The target is a DUF3859 domain-containing protein from Flavobacterium.

Target sequence: MKIVDHKQTWEGFFTYPSDDDYSDQDLEVTFKMELIFNENSFTGTSRDSESEHIFEEPTIVKGFIEDNKISFILNYPCYYYRDEDGNIQIDKDLPHPIVEYLGYYDEYEKKYSGTWEIIIHEEKISEDNFLEEFIYGDFEMQRIK

Starting minibinder sequence: MVTIEEAIEKAKEIAEKYGINTDVVDVDISVDENGELWWDVYFPANKSVFPSPYAIEGYPSRVRIPIKIQ

Predicted complex (target, then binder):
Amino acid sequence: MKIVDHKQTWEGFFTYPSDDDYSDQDLEVTFKMELIFNENSFTGTSRDSESEHIFEEPTIVKGFIEDNKISFILNYPCYYYRDEDGNIQIDKDLPHPIVEYLGYYDEYEKKYSGTWEIIIHEEKISEDNFLEEFIYGDFEMQRIK
Amino acid sequence: MVTIEEAIEKAKEIAEKYGINTDVVDVDISVDENGELWWDVYFPANKSVFPSPYAIEGYPSRVRIPIKIQ
């Protein structure tokens, strides 16, 4: 066992998919995470440029790093989303779905990059088939401290 | 063992049954928590075909079909 819970600061951004015009700056949400590692697993908090203006509470993070893979979940305080007009809406009575991040280390960029997903609906079609509706995007992150 | 062609065919049948656009945009293999393999067949974003308290515009869909390991 390591002698301490290793505290690390990570920084990155996540994006929403876009079909058309250049809009990277408008779609990138920067975040900063404070993580405490126990061996390969970690817990901690995240604050991002989108939700920090909505919630005073930080987002809860839990995950692990294994074999150049990073996998973690985020749990926001309650449900929020962007509506058709791009405005943030909040439903304080509805729990936010768990956001799942999965990424891999890029040796050349020295960063983790990958995808995030939220499963909106999952339907068991037969004993062994599933149909899922989900939203997703990309992310990059790296340790800074 | 389910081949990629069989997985695509099955996924299109399911998508059609639920009124989802049947144009496959990607196919991947994933591994679940038990180490079992799955075909993940992806379809374009569409209007949600299920009621949801999470009011979000059009969602992409995917169908997951297990790959039986011999």

Every structure and every effect on binding described here is predicted by computation, not measured.

The first mutant, Tyr42Arg/Ser48Ala/Glu57Asp, is predicted to bind worse than the starting design, which remains the current lead. In the lead, binder Tyr42 rests against target Phe134, binder Ser48 hydrogen bonds to target Glu133, and binder Glu57 has no stable partner. The mutant cannot be placed reliably on the target. Losing the ring or the serine hydroxyl may be responsible, but the edits cannot be separated.

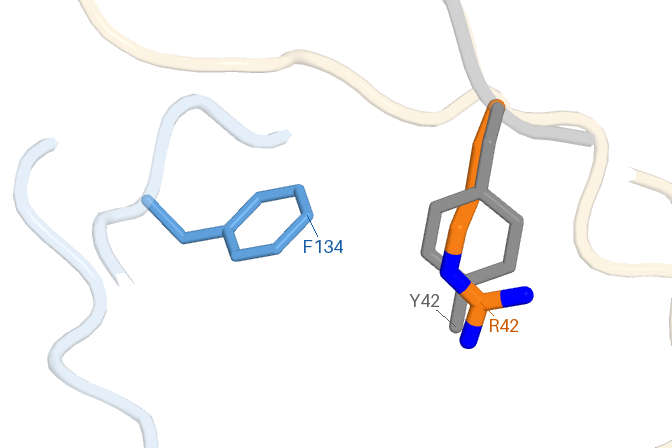
Binder edit Tyr42Arg overlaid on the lead's pose, with the old side chain in gray, the new one in orange and target Phe134 in blue. Here and below, any dashes link polar atoms that lie close in one sampled model; the description keeps to bonds found in a majority of the models.

For Lys10Leu/Ile14Gln/Tyr54Ile/Glu57Asn, predicted affinity is far lower. Binder Lys10 and Glu57 make little contact, but Ile14 lies against target Ile125. Binder Tyr54 sits among target Tyr79, Leu94 and Pro97 and hydrogen bonds to the backbone of target Pro95. No dependable structure emerges for the mutant, plausibly because two nonpolar patches are disturbed at once.

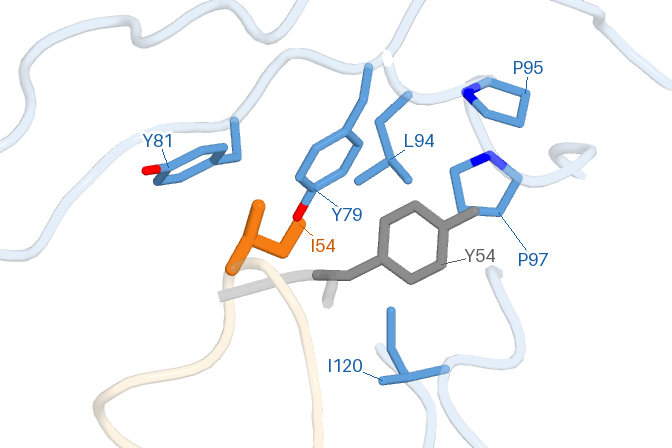
Tyr54Ile overlaid near target Tyr79, Leu94, Pro95 and Pro97.

Tyr54Phe alone underperforms in silico. The edit keeps the ring and removes only the hydroxyl, the likely donor to the backbone of target Pro95. The mutant's binding mode is uncertain, but the result suggests that this hydrogen bond helps hold the binder loop in its starting arrangement.

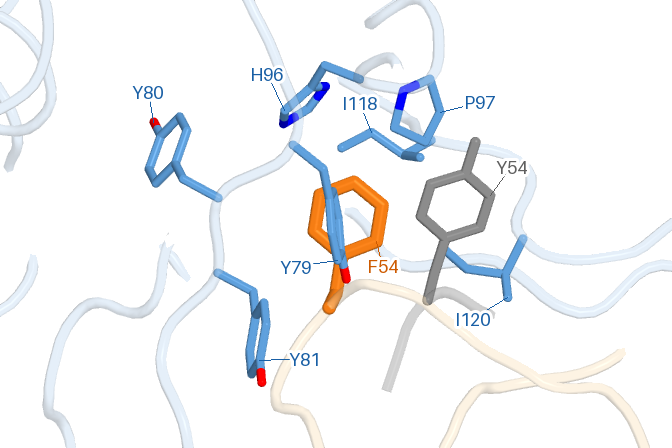
Tyr54Phe overlaid near target Tyr79, Tyr81, Pro97 and Ile120.

Ser48Lys/Phe50Asn/Ser61Phe is predicted to destabilize the complex severely. In the current lead, binder Phe50 nestles among target His121, Glu123, Leu131 and Glu133, a surface that a small, polar asparagine would cover poorly. The other edits remove the serine that bonds to target Glu133 and add bulk beside the target strand from Leu131 to Phe134. Without a trustworthy model of the mutant, any of the three could contribute.

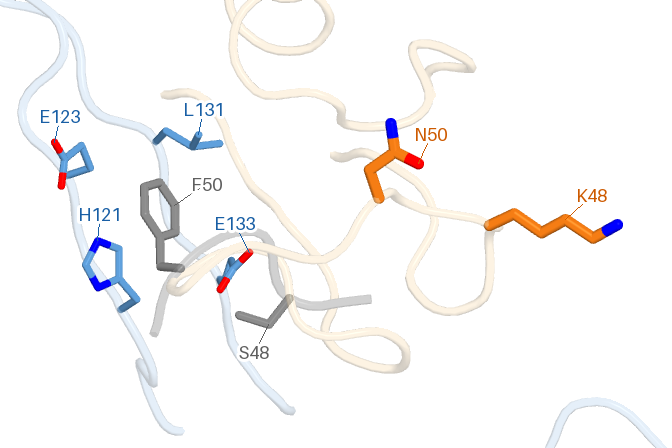
Phe50Asn and Ser48Lys overlaid near target His121, Glu123, Leu131 and Glu133.

Tyr59Arg leaves predicted affinity about the same and is not carried forward. Binder Tyr59 contacts target Ile120, Glu133 and Ile135, whereas the arginine retains only Ile120 and forms no salt bridge. The aromatic ring therefore appears dispensable, although the positive charge brings no evident gain in this setting.

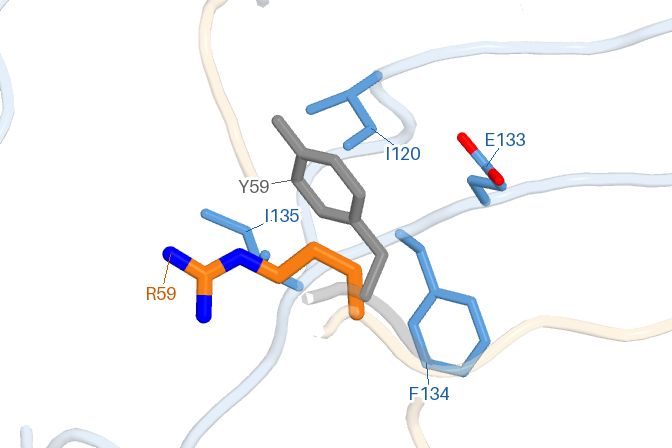
Tyr59Arg with target Ile120, Glu133, Phe134 and Ile135.

The predicted effect of Tyr54Phe/Glu57Gly/Ser61Leu is strongly negative. The mutant has no well-defined position on the target, and it again lacks the hydroxyl of binder Tyr54. Because it fares worse than Tyr54Phe alone, the other edits probably add to the cost: glycine may loosen the loop, and leucine may crowd a site where serine only brushes the target.

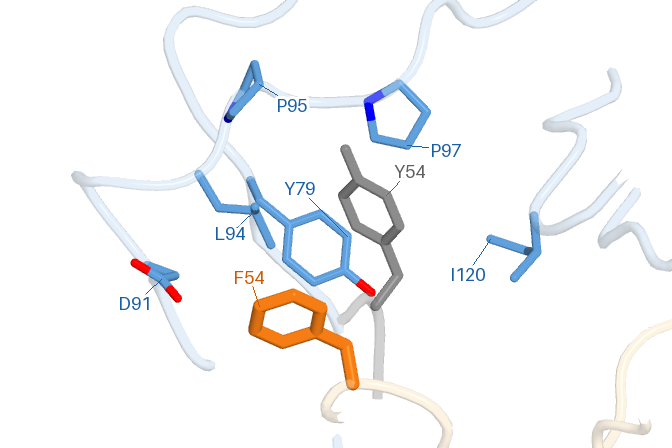
Tyr54Phe overlaid near target Tyr79, Leu94, Pro95 and Pro97.

Pro60Lys is predicted to bind better and becomes the current lead. In the binder's third strand, both proline and lysine make a backbone hydrogen bond with target Phe134 and lie against target Phe134 and Tyr136. Nearby, binder Ile56 gains contact with target Ile120. Such similar contacts explain little of the gain. Lysine may relieve the constraint that proline places on a strand, and its charge may suit this acidic target.

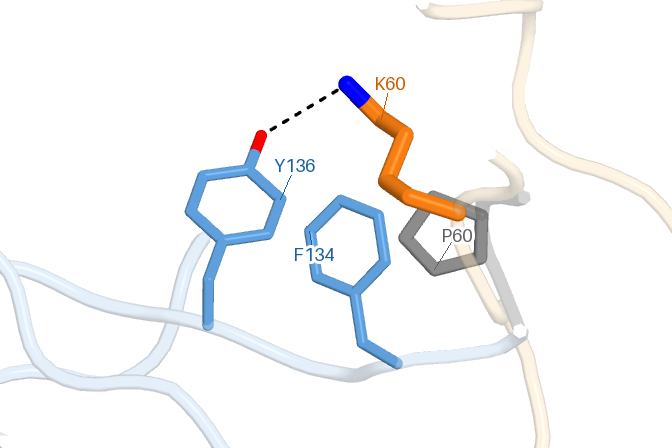
Pro60Lys with target Phe134 and Tyr136.

Against this new lead, Tyr18Phe/Ile56Val/Arg62Asp underperforms in silico by a wide margin. Binder Arg62 forms salt bridges with target Glu117 and Glu132. Aspartate keeps the backbone hydrogen bond to Glu132 but loses both bridges and sets a negative charge beside that glutamate, which also loses its bridge to binder Arg64. The shorter binder Val56 scarcely reaches target Ile120 and Ile135, while binder Phe18 preserves the contacts with target Ile125 and Leu131. Charge reversal is the likeliest cause, though it is not isolated.

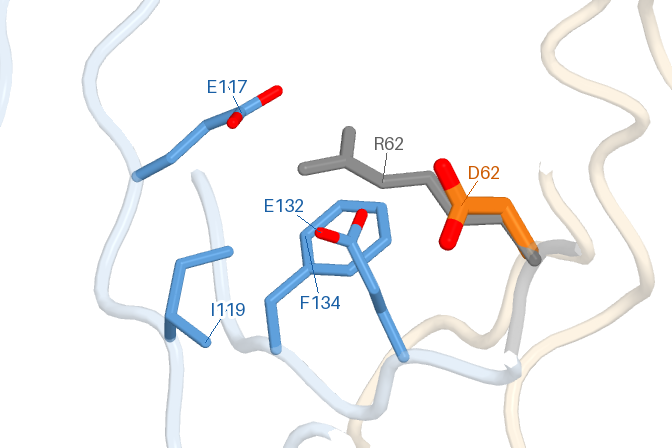
Arg62Asp with target Glu117, Ile119, Glu132 and Phe134.

With Ser61Leu alone, predicted affinity is lower. The leucine presses against target Glu133, which serine only grazes, and the backbone of binder Phe50 gains a hydrogen bond to that glutamate. However, binder Ile56 loses contact with target Ile135. The larger side chain may improve its own fit at the expense of the neighboring loop.

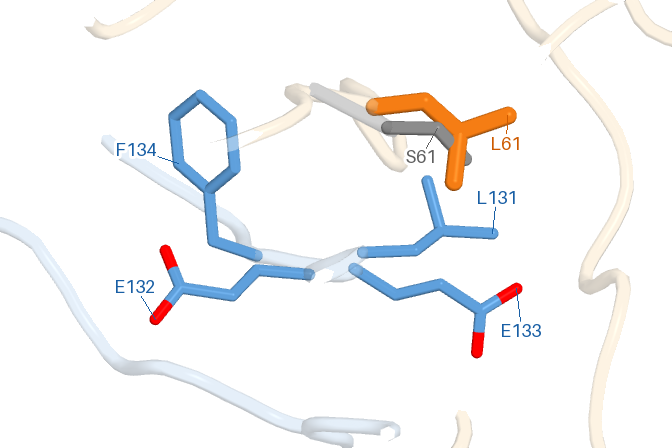
Ser61Leu with target Leu131, Glu132, Glu133 and Phe134.

Lys47Leu/Val49Leu/Ile65Tyr is predicted to bind much worse. In the current lead, target Glu133 has a glancing contact with binder Lys47 and a hydrogen bond to the backbone of binder Val49, while binder Ile65 meets target Asn129. The edits remove a positive charge near a glutamate and enlarge two side chains, but the mutant's placement is too uncertain to identify a cause.

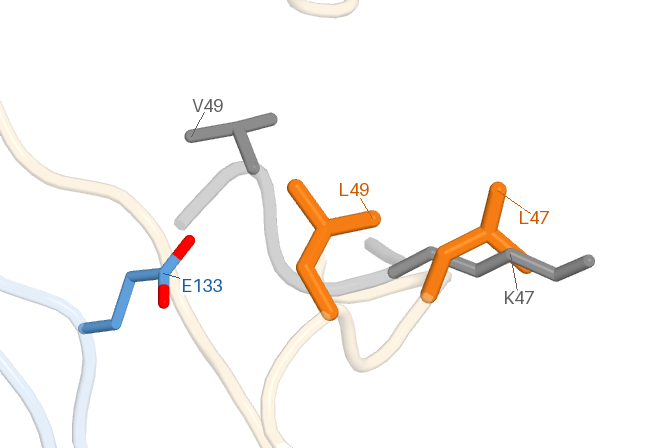
Val49Leu and Lys47Leu overlaid near target Glu133.

Gly58Ala has a large negative predicted effect. Binder Gly58 makes no consistent contact with the target and the mutant yields no credible complex, so contacts do not explain the loss. Glycine can adopt backbone angles that are unfavorable for alanine, and the loop may need them in its present shape.

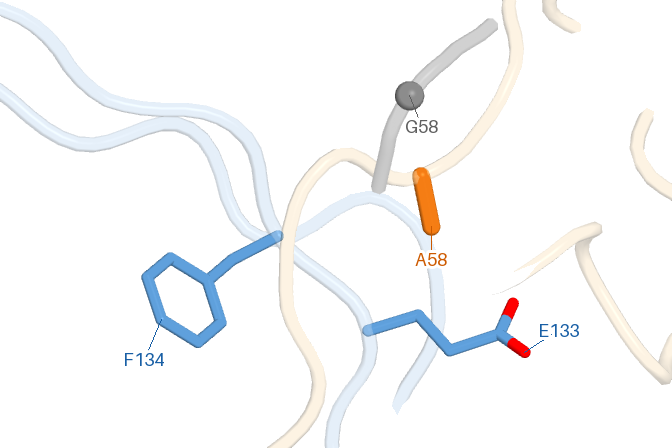
Gly58Ala overlaid near target Glu133 and Phe134.

Ile56Phe/Gly58Ala/Tyr59Arg is predicted to stabilize the complex, and all three edits join Pro60Lys in the current lead. Where binder Ile56 lies on target Ile120 and Ile135, the phenylalanine occupies a different site formed by target Tyr16, Leu27, Arg82 and Gly86. Binder Ala58 contacts target Tyr136 and hydrogen bonds with it backbone to backbone, extending the strand pairing. Binder Arg59 stays against target Ile120 and forms a salt bridge with target Glu133.

The surrounding contacts also change. Target Glu133 trades its hydrogen bond with binder Ser48 for one with the backbone of binder Phe50, and binder Pro53 and Tyr54 leave target Leu94. Since Gly58Ala alone is very unfavorable and Tyr59Arg alone is neutral in the starting design, the gain probably depends on a rearranged loop in which the edits work together.

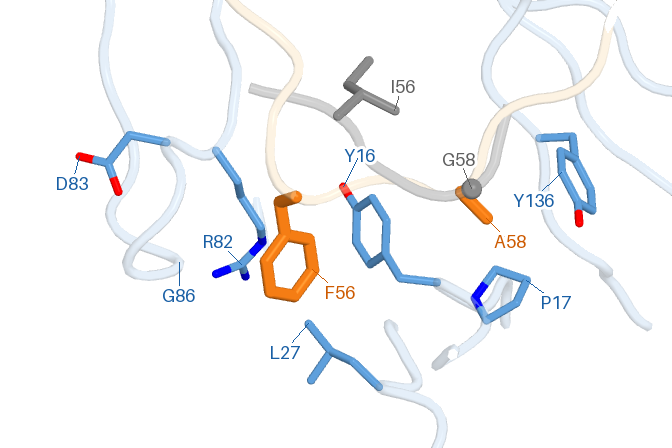
Ile56Phe and Gly58Ala, with the old binder overlaid on the new pose, near target Tyr16, Leu27, Arg82, Gly86 and Tyr136.

Lys60His/Val63Phe/Pro66Arg performs about as well in silico as the current lead and is not adopted. The binder shifts on the target, and its His60 meets target Pro17 and Asp19 in place of Phe134 and Tyr136. Binder Phe63 settles against target Leu131 and Glu133, where valine makes little contact, and binder Arg66 pairs with the backbone of target Phe130, whereas proline rests on target Asp128. The backbones of binder Val49 and Phe50 lose their hydrogen bonds to target Glu133, so gains and losses seem to cancel.

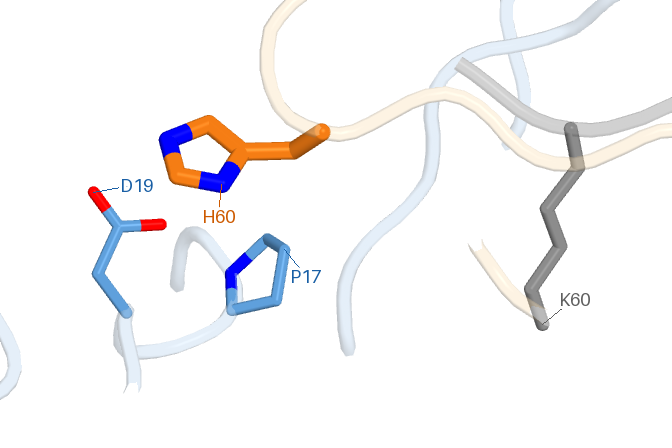
Lys60His, with the old binder overlaid on the new pose, near target Pro17 and Asp19.

Predicted affinity is much lower for Trp38Met/Tyr54Met/Lys60Ile. In the current lead, binder Trp38 covers target Phe130, binder Tyr54 now sits among target Tyr79, Tyr81, Ile120 and Ile135, and binder Lys60 lies across target Phe134 and Tyr136. The mutant's contacts cannot be assigned with confidence. Flexible methionines may be poor substitutes for two broad rings, and losing the lysine may also matter.

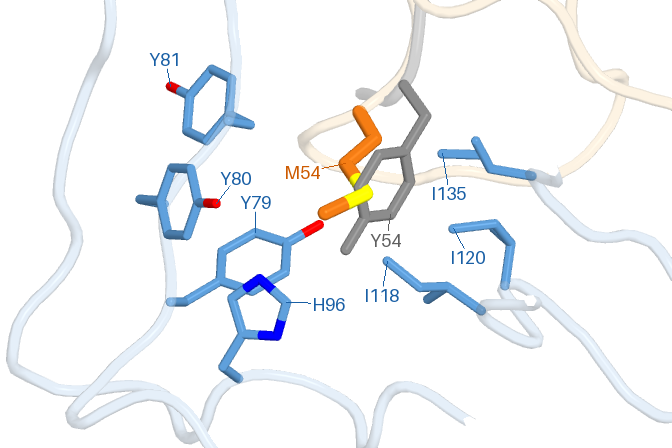
Tyr54Met with target Tyr79, Tyr81, Ile120 and Ile135.

Pro51Gly is predicted to destabilize the complex greatly. Binder Pro51 has no lasting contact with the target, and the mutant finds no convincing binding mode, so the cause is probably indirect. Proline restricts the backbone and may hold the loop that presents binder Phe50 and Tyr54, whereas glycine would make that loop more costly to order.

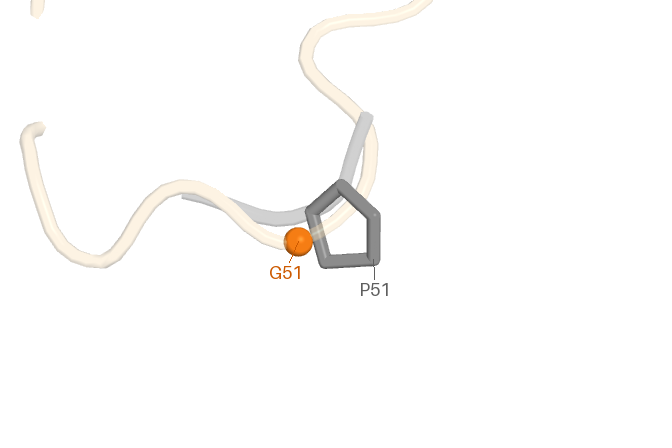
Pro51Gly overlaid on the lead's pose, with no target residue close enough to draw.

Tyr42Glu/Ala45Leu/Tyr54Phe/Ser61Leu outperforms the current lead in silico and replaces it. Two small side chains with marginal contacts give way to leucines: binder Leu45 reaches target Glu133, and binder Leu61 meets target Leu131 and Glu133. Binder Phe54 keeps the tyrosine's partners and adds target Pro97. Binder Glu42 remains against target Phe134, although it brings a like charge close to target Glu117. Elsewhere, binder Pro53 and Arg59 gain target Tyr79 and Ile135, respectively, while binder Tyr18 and Ile20 give up some contact.

No single edit can be credited. Tyr54Phe and Ser61Leu are each unfavorable alone in earlier leads, so the rearranged loop or the accompanying edits may change what those positions need. In particular, the ring at binder position 54 now has largely nonpolar neighbors and no hydrogen bond to target Pro95 to lose.

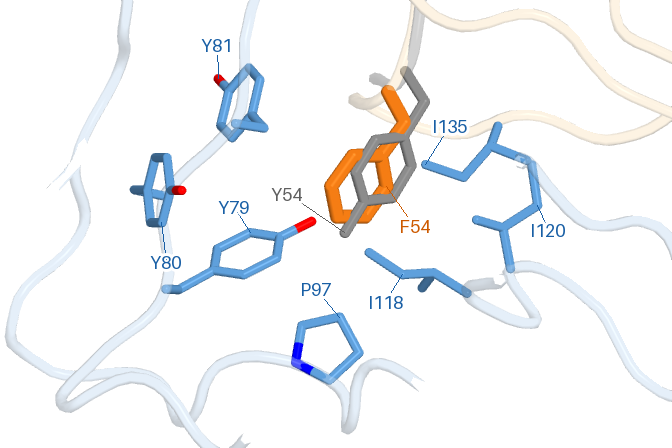
Tyr54Phe with target Tyr79, Tyr81, Pro97, Ile120 and Ile135.

Phe50Gly is predicted to bind far worse. Binder Phe50 lies against target His121, Leu131 and Glu133 and hydrogen bonds to the last through its backbone, while glycine keeps only a faint contact with Glu133. Binder Ser48 and Val49 pick up interactions with that glutamate, but binder Phe54, Ala55 and Phe56 lose target Pro97, Glu84 and Tyr16, respectively. The ring thus appears to anchor the loop well beyond its own site.

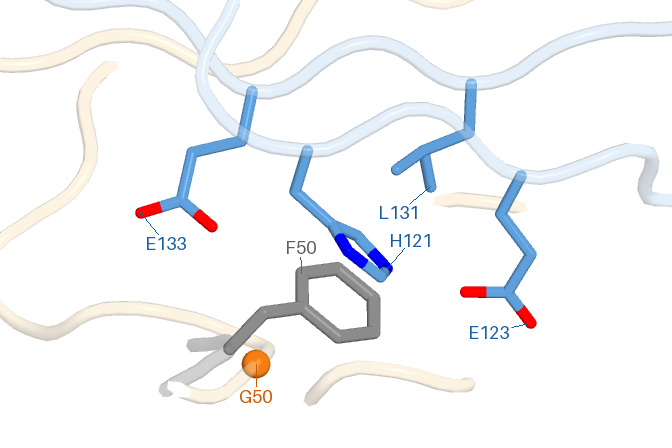
Phe50Gly with target His121, Glu123, Leu131 and Glu133.

The best design overall carries Tyr42Glu/Ala45Leu/Tyr54Phe/Ile56Phe/Gly58Ala/Tyr59Arg/Pro60Lys/Ser61Leu. It is predicted to bind far better than the starting design, and its interface is modelled with confidence.

Final sequence: MVTIEEAIEKAKEIAEKYGINTDVVDVDISVDENGELWWDVEFPLNKSVFPSPFAFEARKLRVRIPIKIQ

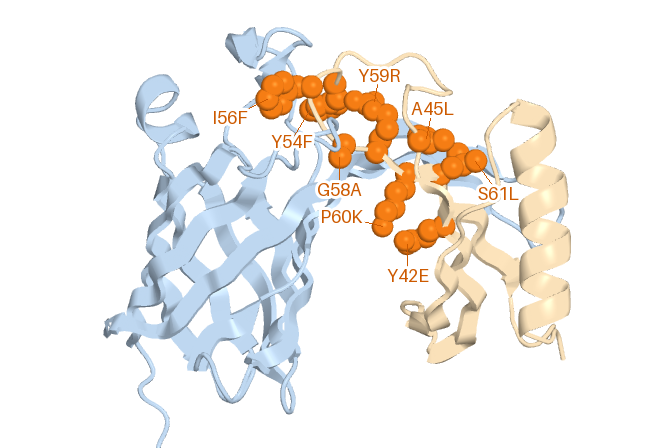
The whole final complex, with the target in pale blue, the binder in pale orange and the side chains that differ from the start as orange spheres.

The predictions favor a binder that pairs with the target strand from Phe130 to Tyr136, here through the backbones of binder Ala58, Lys60, Arg62 and Arg64. Long, basic side chains suit this stretch: binder Arg62 bridges target Glu117 and Glu132, binder Arg59 bridges target Glu133, and lysine is preferred to proline at position 60. Binder Ile14, Tyr18 and Trp38 add nonpolar cover for target Ile125, Leu131 and Phe130, respectively.

They also favor aromatic side chains in the preceding binder loop, with Phe50 against target His121 and Leu131, Phe54 in the patch around target Tyr79 and Ile120, and Phe56 beside target Tyr16 and Leu27. Binder Pro51 probably holds this loop in shape. The predictions argue against glycine at binder position 50 or 51 and, on the evidence of combined edits only, against an acid at 62 or a nonaromatic residue at 54. Binder Phe54, Ala58 and Leu61 succeed only alongside other edits, so they are best transferred with those partners.